# Designing a nanobody against the sulfurtransferase SufU

The target is the zinc-dependent sulfurtransferase SufU from the Terrabacteria group.

Target sequence: MPTLTNQMMREIIVDHYTYPRNKREPNGSNYEKIHMHSDNCIDDIDVYVLKEDGIIKDACFTGIGCTISTASTDILCELVKGKKIKEADEILANYDAMIHEAPFDENVLDEAVVFMNTSKQAARIRCAMLGCTAIGELIKK

Starting nanobody, numbered sequentially along the chain: QVQLQESGGGLVQAGGSLRLSCAVSGIIKDILDMYWYRQAPGKQRELVAIIFLNDETKYADSAKGRFTISRDNTKNTVYLQMDNLKPEDTAVYYCNALGILNDYWGQGTQVTVSS

Structure prediction before any mutation:
Amino acid sequence: MPTLTNQMMREIIVDHYTYPRNKREPNGSNYEKIHMHSDNCIDDIDVYVLKEDGIIKDACFTGIGCTISTASTDILCELVKGKKIKEADEILANYDAMIHEAPFDENVLDEAVVFMNTSKQAARIRCAMLGCTAIGELIKK
Amino acid sequence: QVQLQESGGGLVQAGGSLRLSCAVSGIIKDILDMYWYRQAPGKQRELVAIIFLNDETKYADSAKGRFTISRDNTKNTVYLQMDNLKPEDTAVYYCNALGILNDYWGQGTQVTVSS
């Protein structure tokens, strides 16, 4: 695959912010829910995960957040859907590592690698971690 | 590189109005969301208002109903209209831009509201 440019990273982020695939109300009952917020960006989102038989059947979110929190939450919801809990944990662990400048496997992250430079924006790390933290807590329940 | 320059601050009587401007120059396409912050003497910097990439807005409780953030993309400028100003609004006001690569800050503009 060609190396991601800053323009390509922006286009992916803006696309997931403008046309989120997973910003919607949960479809039915039995979702686990967590509310997340950040005073730095005035983020205010609810994240939902539906688990059945150790598989993440659905992941979605609602609310309002900055471009980073919205796009990263949308991408992570998309990546964990259809995964076993252990596979989702690996995705989230590698995302966490990337954001905190630790070694990570970019192949596991797919589109989420576009946030690799957010680790250098100390004021935005919390926004970048909202979705990851939410999904991580929900899949452990 | 992105540079942010605030203007429009000054001295105003309580109940009055000011309009702050934040002129954006440089690599404008790097910019996502835009913010106004303020810092009063001896206090921590606090968020006042956000304008998101899709032009939706959100306000801190202290600003709701009195302040309006807006953007003119043809002038690459973000505004903060401040109405019904109170002495507690006295602060240095900072423009802030979230970029793909960096977090950009202006130098600040002083707003002083006299009683």
């Amino acid at each position: 695959m060609p190396t991601l440019t800053n323009q390509m990273m922006r286009e992916i982020i803006v696309d997931h912010y403008t046309y989120p695939r997973n910003k919607r109300e949960p479809n039915g009952s039995n979702y686990e829910k967590i509310h997340m917020h950040s005073d730095n960006c005035i983020d205010d989102i609810d994240v939902y995960v539906l688990k059945e038989d150790g598989i993440i059947k659905d992941a979605c979110f609602t609310g309002i957040g900055c471009t980073i929190s919205t796009a990263s939450t949308d991408i992570l919801c998309e990546l964990v859907k259809g995964k076993k809990i252990k596979e989702a944990d690996e995705i989230l662990a590698n995302y966490d590592a990337m954001i905190h400048e630790a070694p990570f496997d970019e192949n596991v992250l797919d589109e989420a690698v576009v946030f690799m430079n957010t680790s250098k924006q100390a004021a935005r790390i919390r926004c970048a971690m909202l979705g990851c933290t939410a999904i991580g807590e929900l899949i452990k329940k | 590189q992105v540079q942010l320059q605030e203007s429009g601050g000054g001295l105003v009587q309580a109940g009055g109005s000011l309009r702050l401007s934040c002129a954006v120059s440089g690599i404008i396409k790097d910019i996502l969301d835009m913010y106004w912050y303020r810092q009063a003497p001896g206090k921590q910097r606090e968020l006042v208002a956000i304008i998101f990439l899709n032009d939706e807005t959100k306000y801190a409780d202290s600003a709701k109903g009195r302040f309006t953030i807006s953007r003119d993309n043809t002038k690459n400028t973000v505004y903060l209209q401040m109405d019904n100003l109170k002495p507690e609004d006295t602060a240095v006001y900072y423009c802030n831009a979230l970029g793909i690569l960096n977090d950009y800050w202006g130098q600040g503009t002083q707003v002083t509201v006299s009683s």

All structures and binding effects described here are computed, not measured.

## Around CDR3

What happens when the nanobody receives D33T in CDR1 and N96T in CDR3? The mutant is expected to be a much weaker binder. In the parent, D33 packs against target T67 and hydrogen-bonds to it, backbone included, while N96 hydrogen-bonds to target R124. Shorter, branched threonines may fail to make these bonds, but the mutant cannot be placed reliably on the target, so its contacts are unknown.

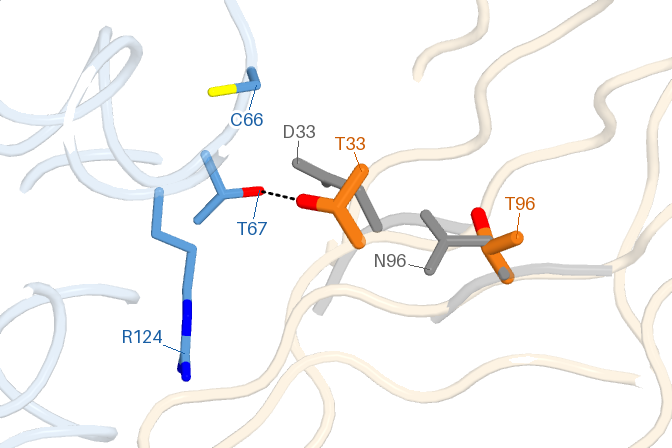
D33T and N96T near target C66, T67 and R124, with old side chains gray, new ones orange and target residues blue. Only one of the repeated predictions is pictured each time, with dashes for its possible hydrogen bonds; the text follows the consensus of the predictions, so the two can differ.

How do L98D and D103E in CDR3 fare? Together they are predicted to improve binding, and this mutant becomes the parent. D98 lies against target I68 and R124, as leucine did. Position 103 gives up its salt bridge with R124, and the longer glutamate rests on target Q121 and hydrogen-bonds to the backbone of A123. Nearby, binder I100 and L101 lose backbone bonds to Q121. An acid at 98 plausibly suits the arginine's charge, though neither mutation can be credited alone.

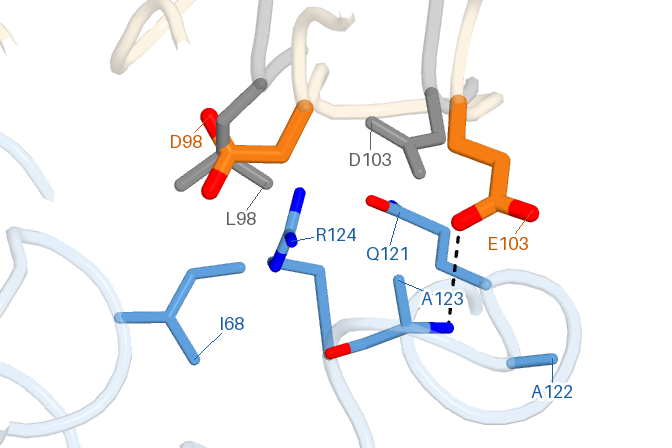
L98D and D103E beside target I68, Q121, A123 and R124.

Does N102H, in the same loop, matter? It is predicted to be harmless but no help, and the parent stays. Asparagine and histidine both only graze target Q121, so there is probably little to gain or lose.

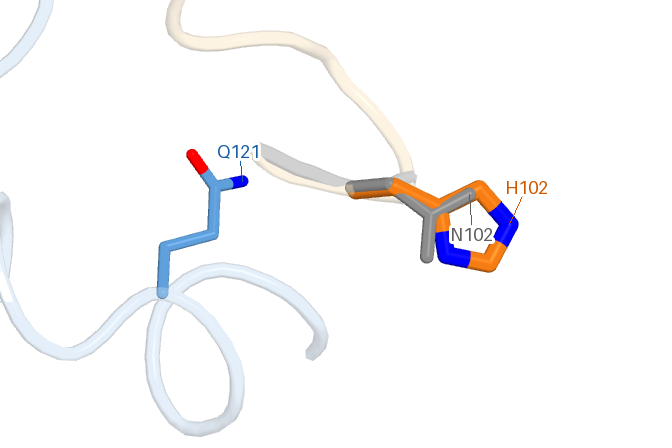
N102H beside target Q121.

What about removing one carbon from CDR3 with I100V? This is predicted to strengthen binding and is carried forward. Isoleucine packs against target N6, M9 and R10, whereas valine keeps only M9 and R10. The smaller side chain may sit more comfortably against this helix, but the contacts alone do not explain the gain.

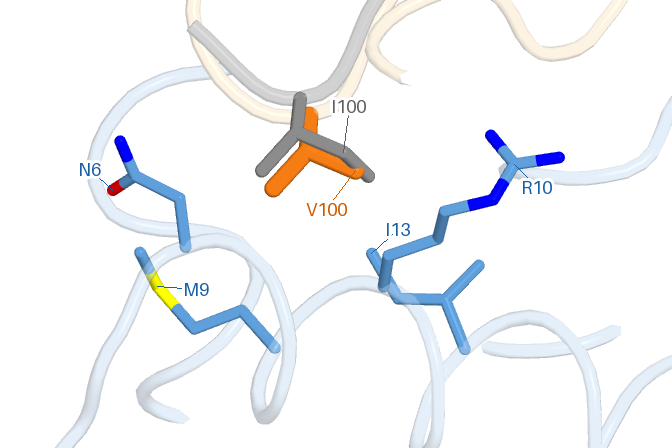
I100V beside target N6, M9, R10 and I13.

## The CDR1 and CDR2 loops

What does D30L do in CDR1? It is predicted to impair binding and is dropped. Aspartate only brushes target R10, and leucine only brushes N6. Such marginal contacts explain little, although a negative charge near the arginine may be useful.

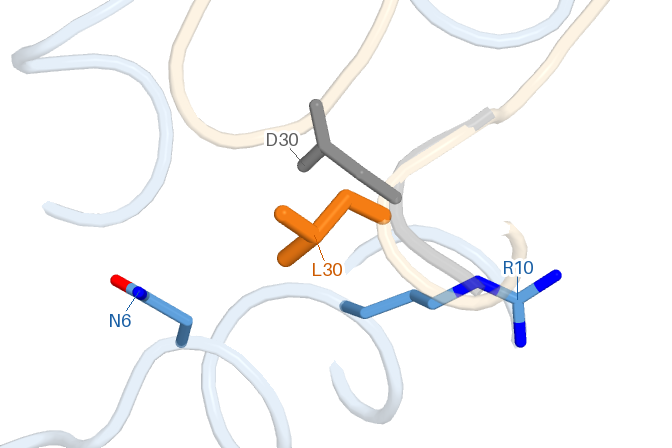
D30L near target N6 and R10.

How does the parent respond to F52Y in CDR2 with G99V in CDR3? The pair is predicted to weaken binding sharply. Tyrosine keeps phenylalanine's packing on target G65 and C66 and adds I64. Valine, however, loses the backbone hydrogen bond that G99 makes to target Q121, and binder L32 and D98 both come away from target I68. A branched side chain may distort CDR3, but the two effects cannot be separated here.

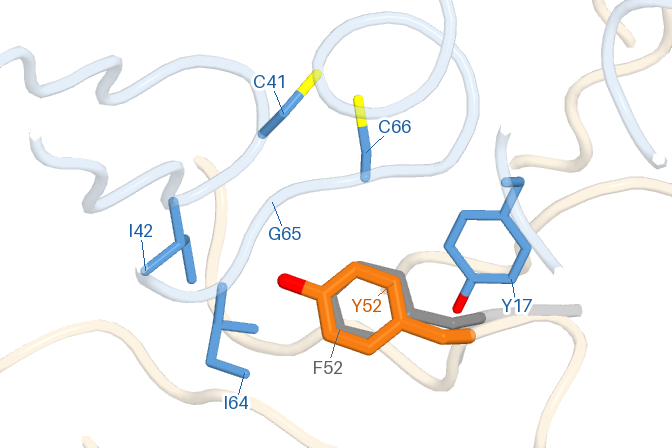
F52Y among target Y17, I64, G65 and C66.

And F52T with K58M, both in CDR2? This mutant is a better predicted binder and takes over as the parent. T52 leaves target G65 and C66 to pack against and hydrogen-bond with Y17, while binder N54 moves its hydrogen bond from Y17 to target T18. M58 loses lysine's bond to the backbone of target I42 but packs on both I42 and G65. The pair seems to put a small hydroxyl group by the tyrosine and a flexible, nonpolar chain on the target's loops.

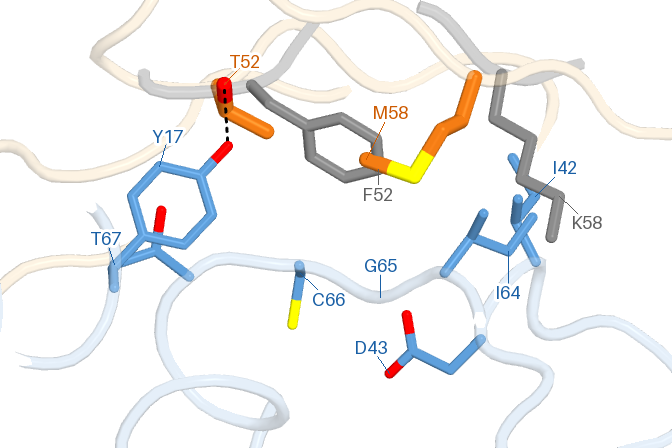
F52T and K58M with target Y17, I42, G65 and C66.

What comes of placing a charge in CDR1 with L32D? The mutation is predicted to be very harmful. Leucine packs against target I13 and I68, whereas aspartate forms a salt bridge with R10. The backbone bonds from binder K29 and I31 to R10 disappear, as does the bond from N54 to T18. One salt bridge apparently cannot repay the lost hydrophobic packing and hydrogen bonds.

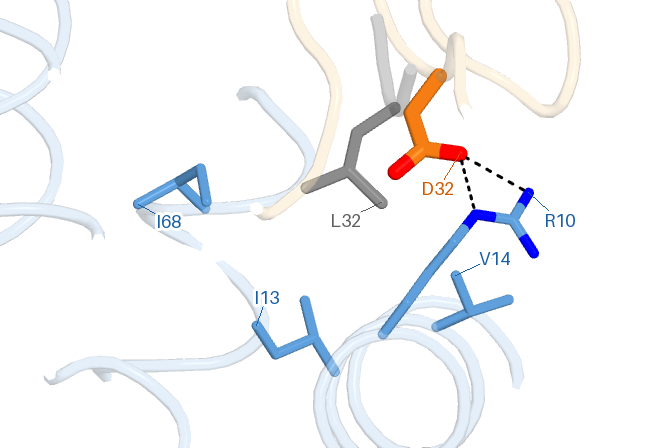
L32D among target R10, I13, V14 and I68.

Is the parent sensitive to K29Q, also in CDR1? Predicted binding is essentially unchanged, so lysine stays. Both residues hydrogen-bond to target R10 through their backbone, which suggests that the positive charge is dispensable.

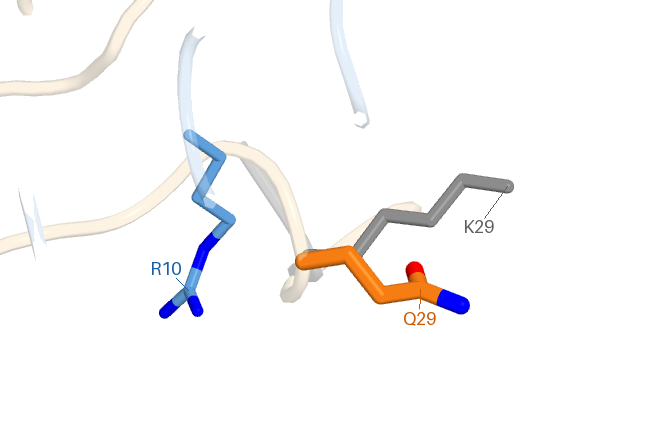
K29Q beside target R10.

## The face toward target Q121 and R124

What if K29L is combined with E103T in CDR3? The result is a far poorer predicted binder. L29 preserves the backbone bond to target R10. T103 still rests on target Q121 but loses the hydrogen bond that E103, in this parent, makes to the backbone of A122. Binder L32 and D98 also lose contact with target I68. Threonine may be too short to reach, although the leucine could share the blame.

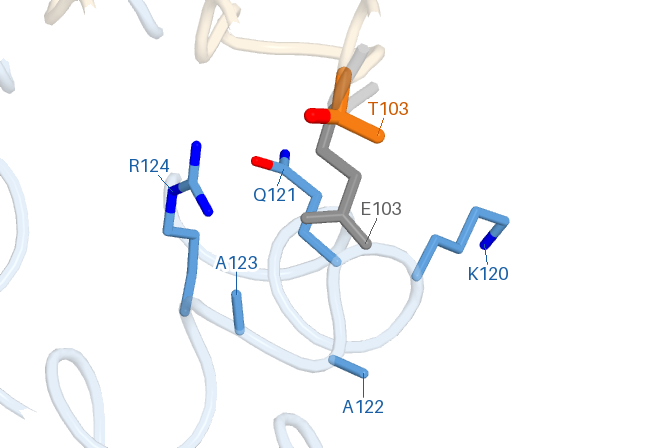
E103T beside target Q121, A122 and R124.

What does G99Q do on its own in CDR3? It is predicted to impair binding severely. Glutamine hardly meets target Q121, and glycine's backbone bond to it is gone. CDR1 shifts too: D30 engages target R10, while K29 and I31 let go of it. Since valine also lost the Q121 bond, this spot probably needs glycine's small size or backbone freedom.

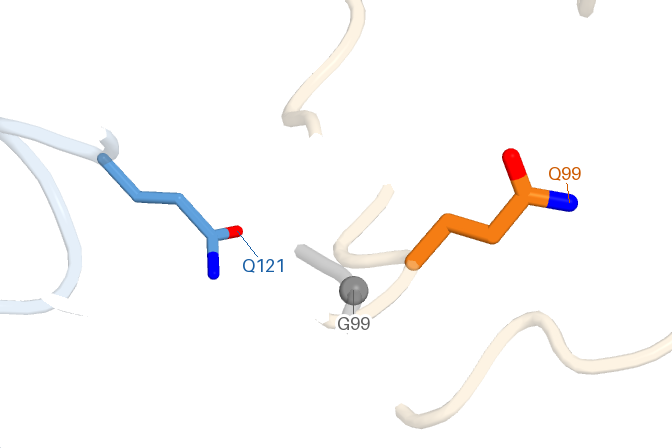
G99Q beside target Q121.

How does Y35Q, at the end of CDR1, compare? It is expected to bind about as well as the parent and is not adopted. Tyrosine packs against target R124, and glutamine hydrogen-bonds to it instead. The aromatic ring therefore appears replaceable.

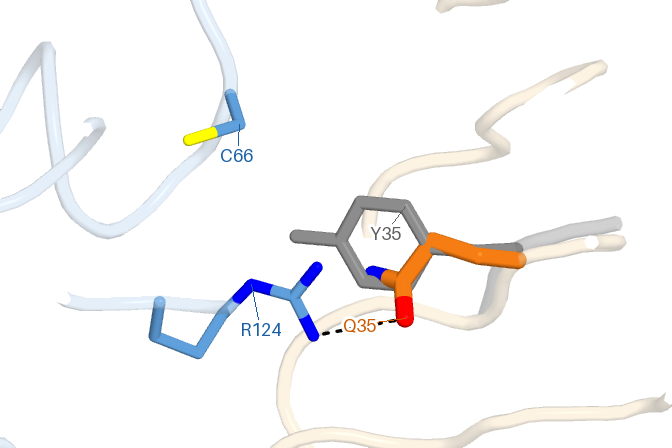
Y35Q near target C66 and R124.

What follows when L32D is paired with E103V? The mutant is expected to be a far weaker binder. D32 again trades packing on target I13 and I68 for a salt bridge with R10. V103 touches target Q121 but has no polar group to bond to the A122 backbone. Because L32D alone carries a large predicted penalty, this says little about the valine.

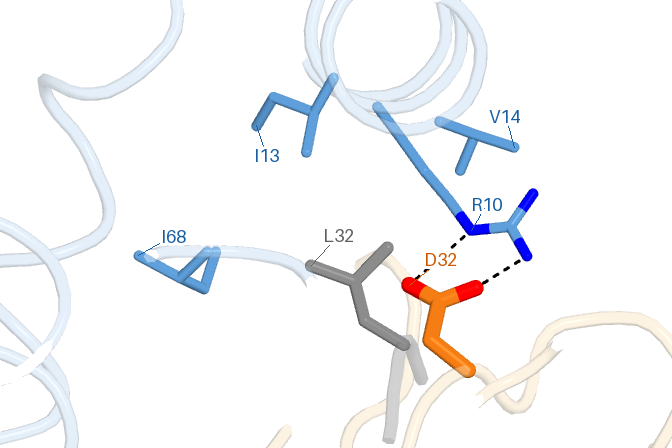
L32D near target R10, I13 and I68.

Where do Y35I and the CDR2 mutation Y59H lead? They are predicted to weaken binding. Isoleucine scarcely reaches target R124, and position 59 only skims target I42 with either side chain. Binder L53 also loses its packing on target T67. Reduced contact with the arginine is a plausible cause, though not an isolated one.

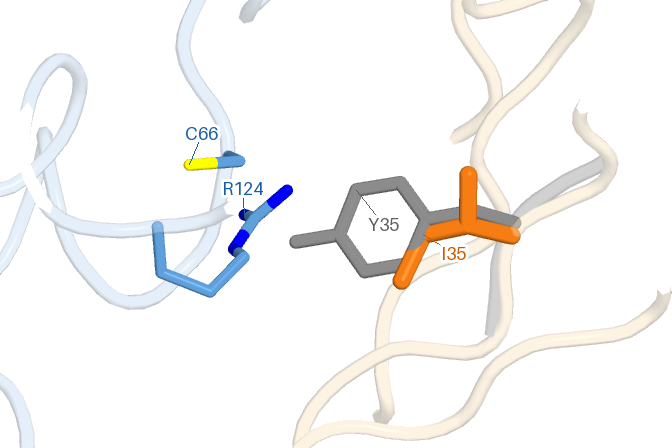
Y35I near target C66 and R124.

What is the effect of Y35V with N96A in CDR3? This is a poorer predicted binder than the parent. Valine makes only glancing contact with target R124, and alanine cannot supply asparagine's hydrogen bond to it. Binder E103 loses its bond to target A122 as well. Loosening two holds on the same arginine probably contributes.

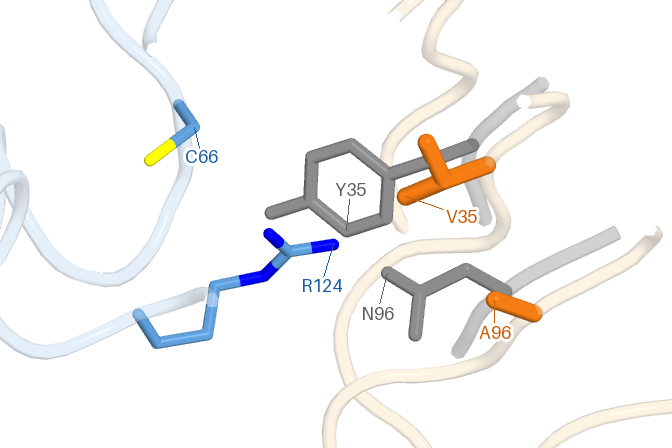
Y35V and N96A near target C66 and R124.

How about Y35K with L101S in CDR3? The combination is predicted to be harmful. Lysine makes no lasting target contact, perhaps because R124 repels it, and serine replaces leucine's packing on target N6 with a hydrogen bond. R124 gains backbone bonds from binder G99 and V100 but loses its bond with framework Y37. Either mutation could account for the result.

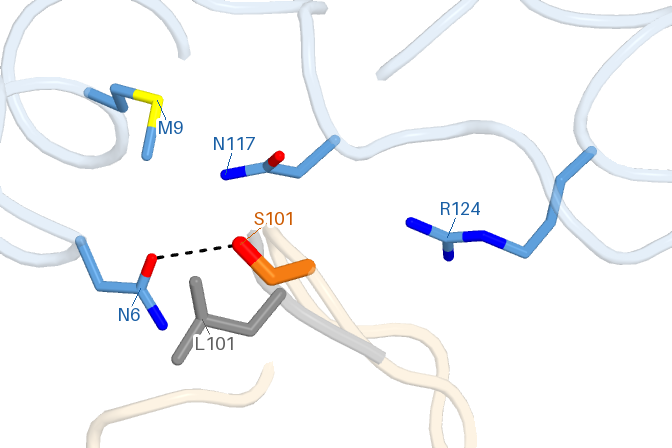
L101S with target N6, M9, N117 and R124.

What happens with Y35D and the CDR2 mutation T52V? They are predicted to impair binding greatly, even though D35 forms a salt bridge with target R124. Valine packs on target Y17 and C66 but lacks the hydroxyl that bonds threonine to Y17, and binder N54 switches from T18 back to Y17. The lost hydroxyl may matter, as may crowding another acid near binder D33 and D98.

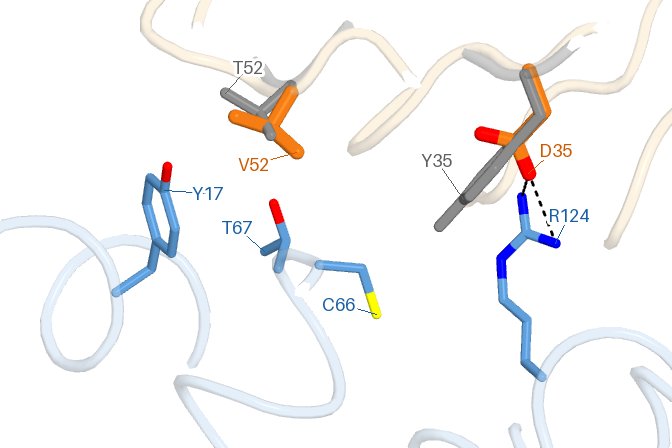
Y35D and T52V with target Y17, C66, T67 and R124.

## The whole interface

The best design carries F52T, K58M, L98D, I100V and D103E. It is expected to be a much stronger binder than the starting nanobody, and its interface is modelled with confidence.

Its sequence is: QVQLQESGGGLVQAGGSLRLSCAVSGIIKDILDMYWYRQAPGKQRELVAIITLNDETMYADSAKGRFTISRDNTKNTVYLQMDNLKPEDTAVYYCNADGVLNEYWGQGTQVTVSS

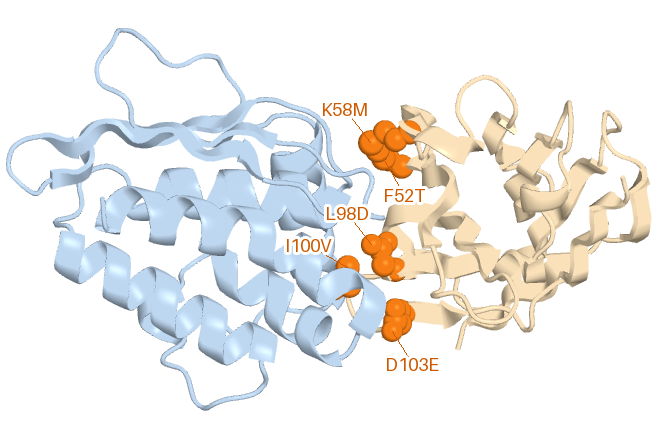
The final complex, with the target pale blue, the binder pale orange and side chains that differ from the start shown as orange spheres.

The predictions favor surrounding target R124 with binder Y35, Y37, N96 and D98, the last of which forms a salt bridge with it in this design. Glutamine also serves at 35. Beside this cluster, they favor glycine at 99 for its backbone bond to target Q121, and a long glutamate at 103 reaching the A122 backbone.

On the target's first helix, they favor hydrophobic binder residues: L32 against I13 and nearby I68, a compact V100 against M9 and R10, and L101 against N6. The CDR1 backbone holds target R10, and binder D33 bonds to target T67. In CDR2, the favored pairing is a small polar T52 at target Y17 with a nonpolar M58 over I42 and G65.

The clearest predicted liabilities are aspartate at 32, a side chain at 99 and leucine at 30. Mutants that shorten 103, replace N96, or put branched or charged residues at 35 also fare worse in the predictions, though always alongside a second mutation. A new salt bridge is not enough to earn a better prediction when existing packing and hydrogen bonds are lost with it.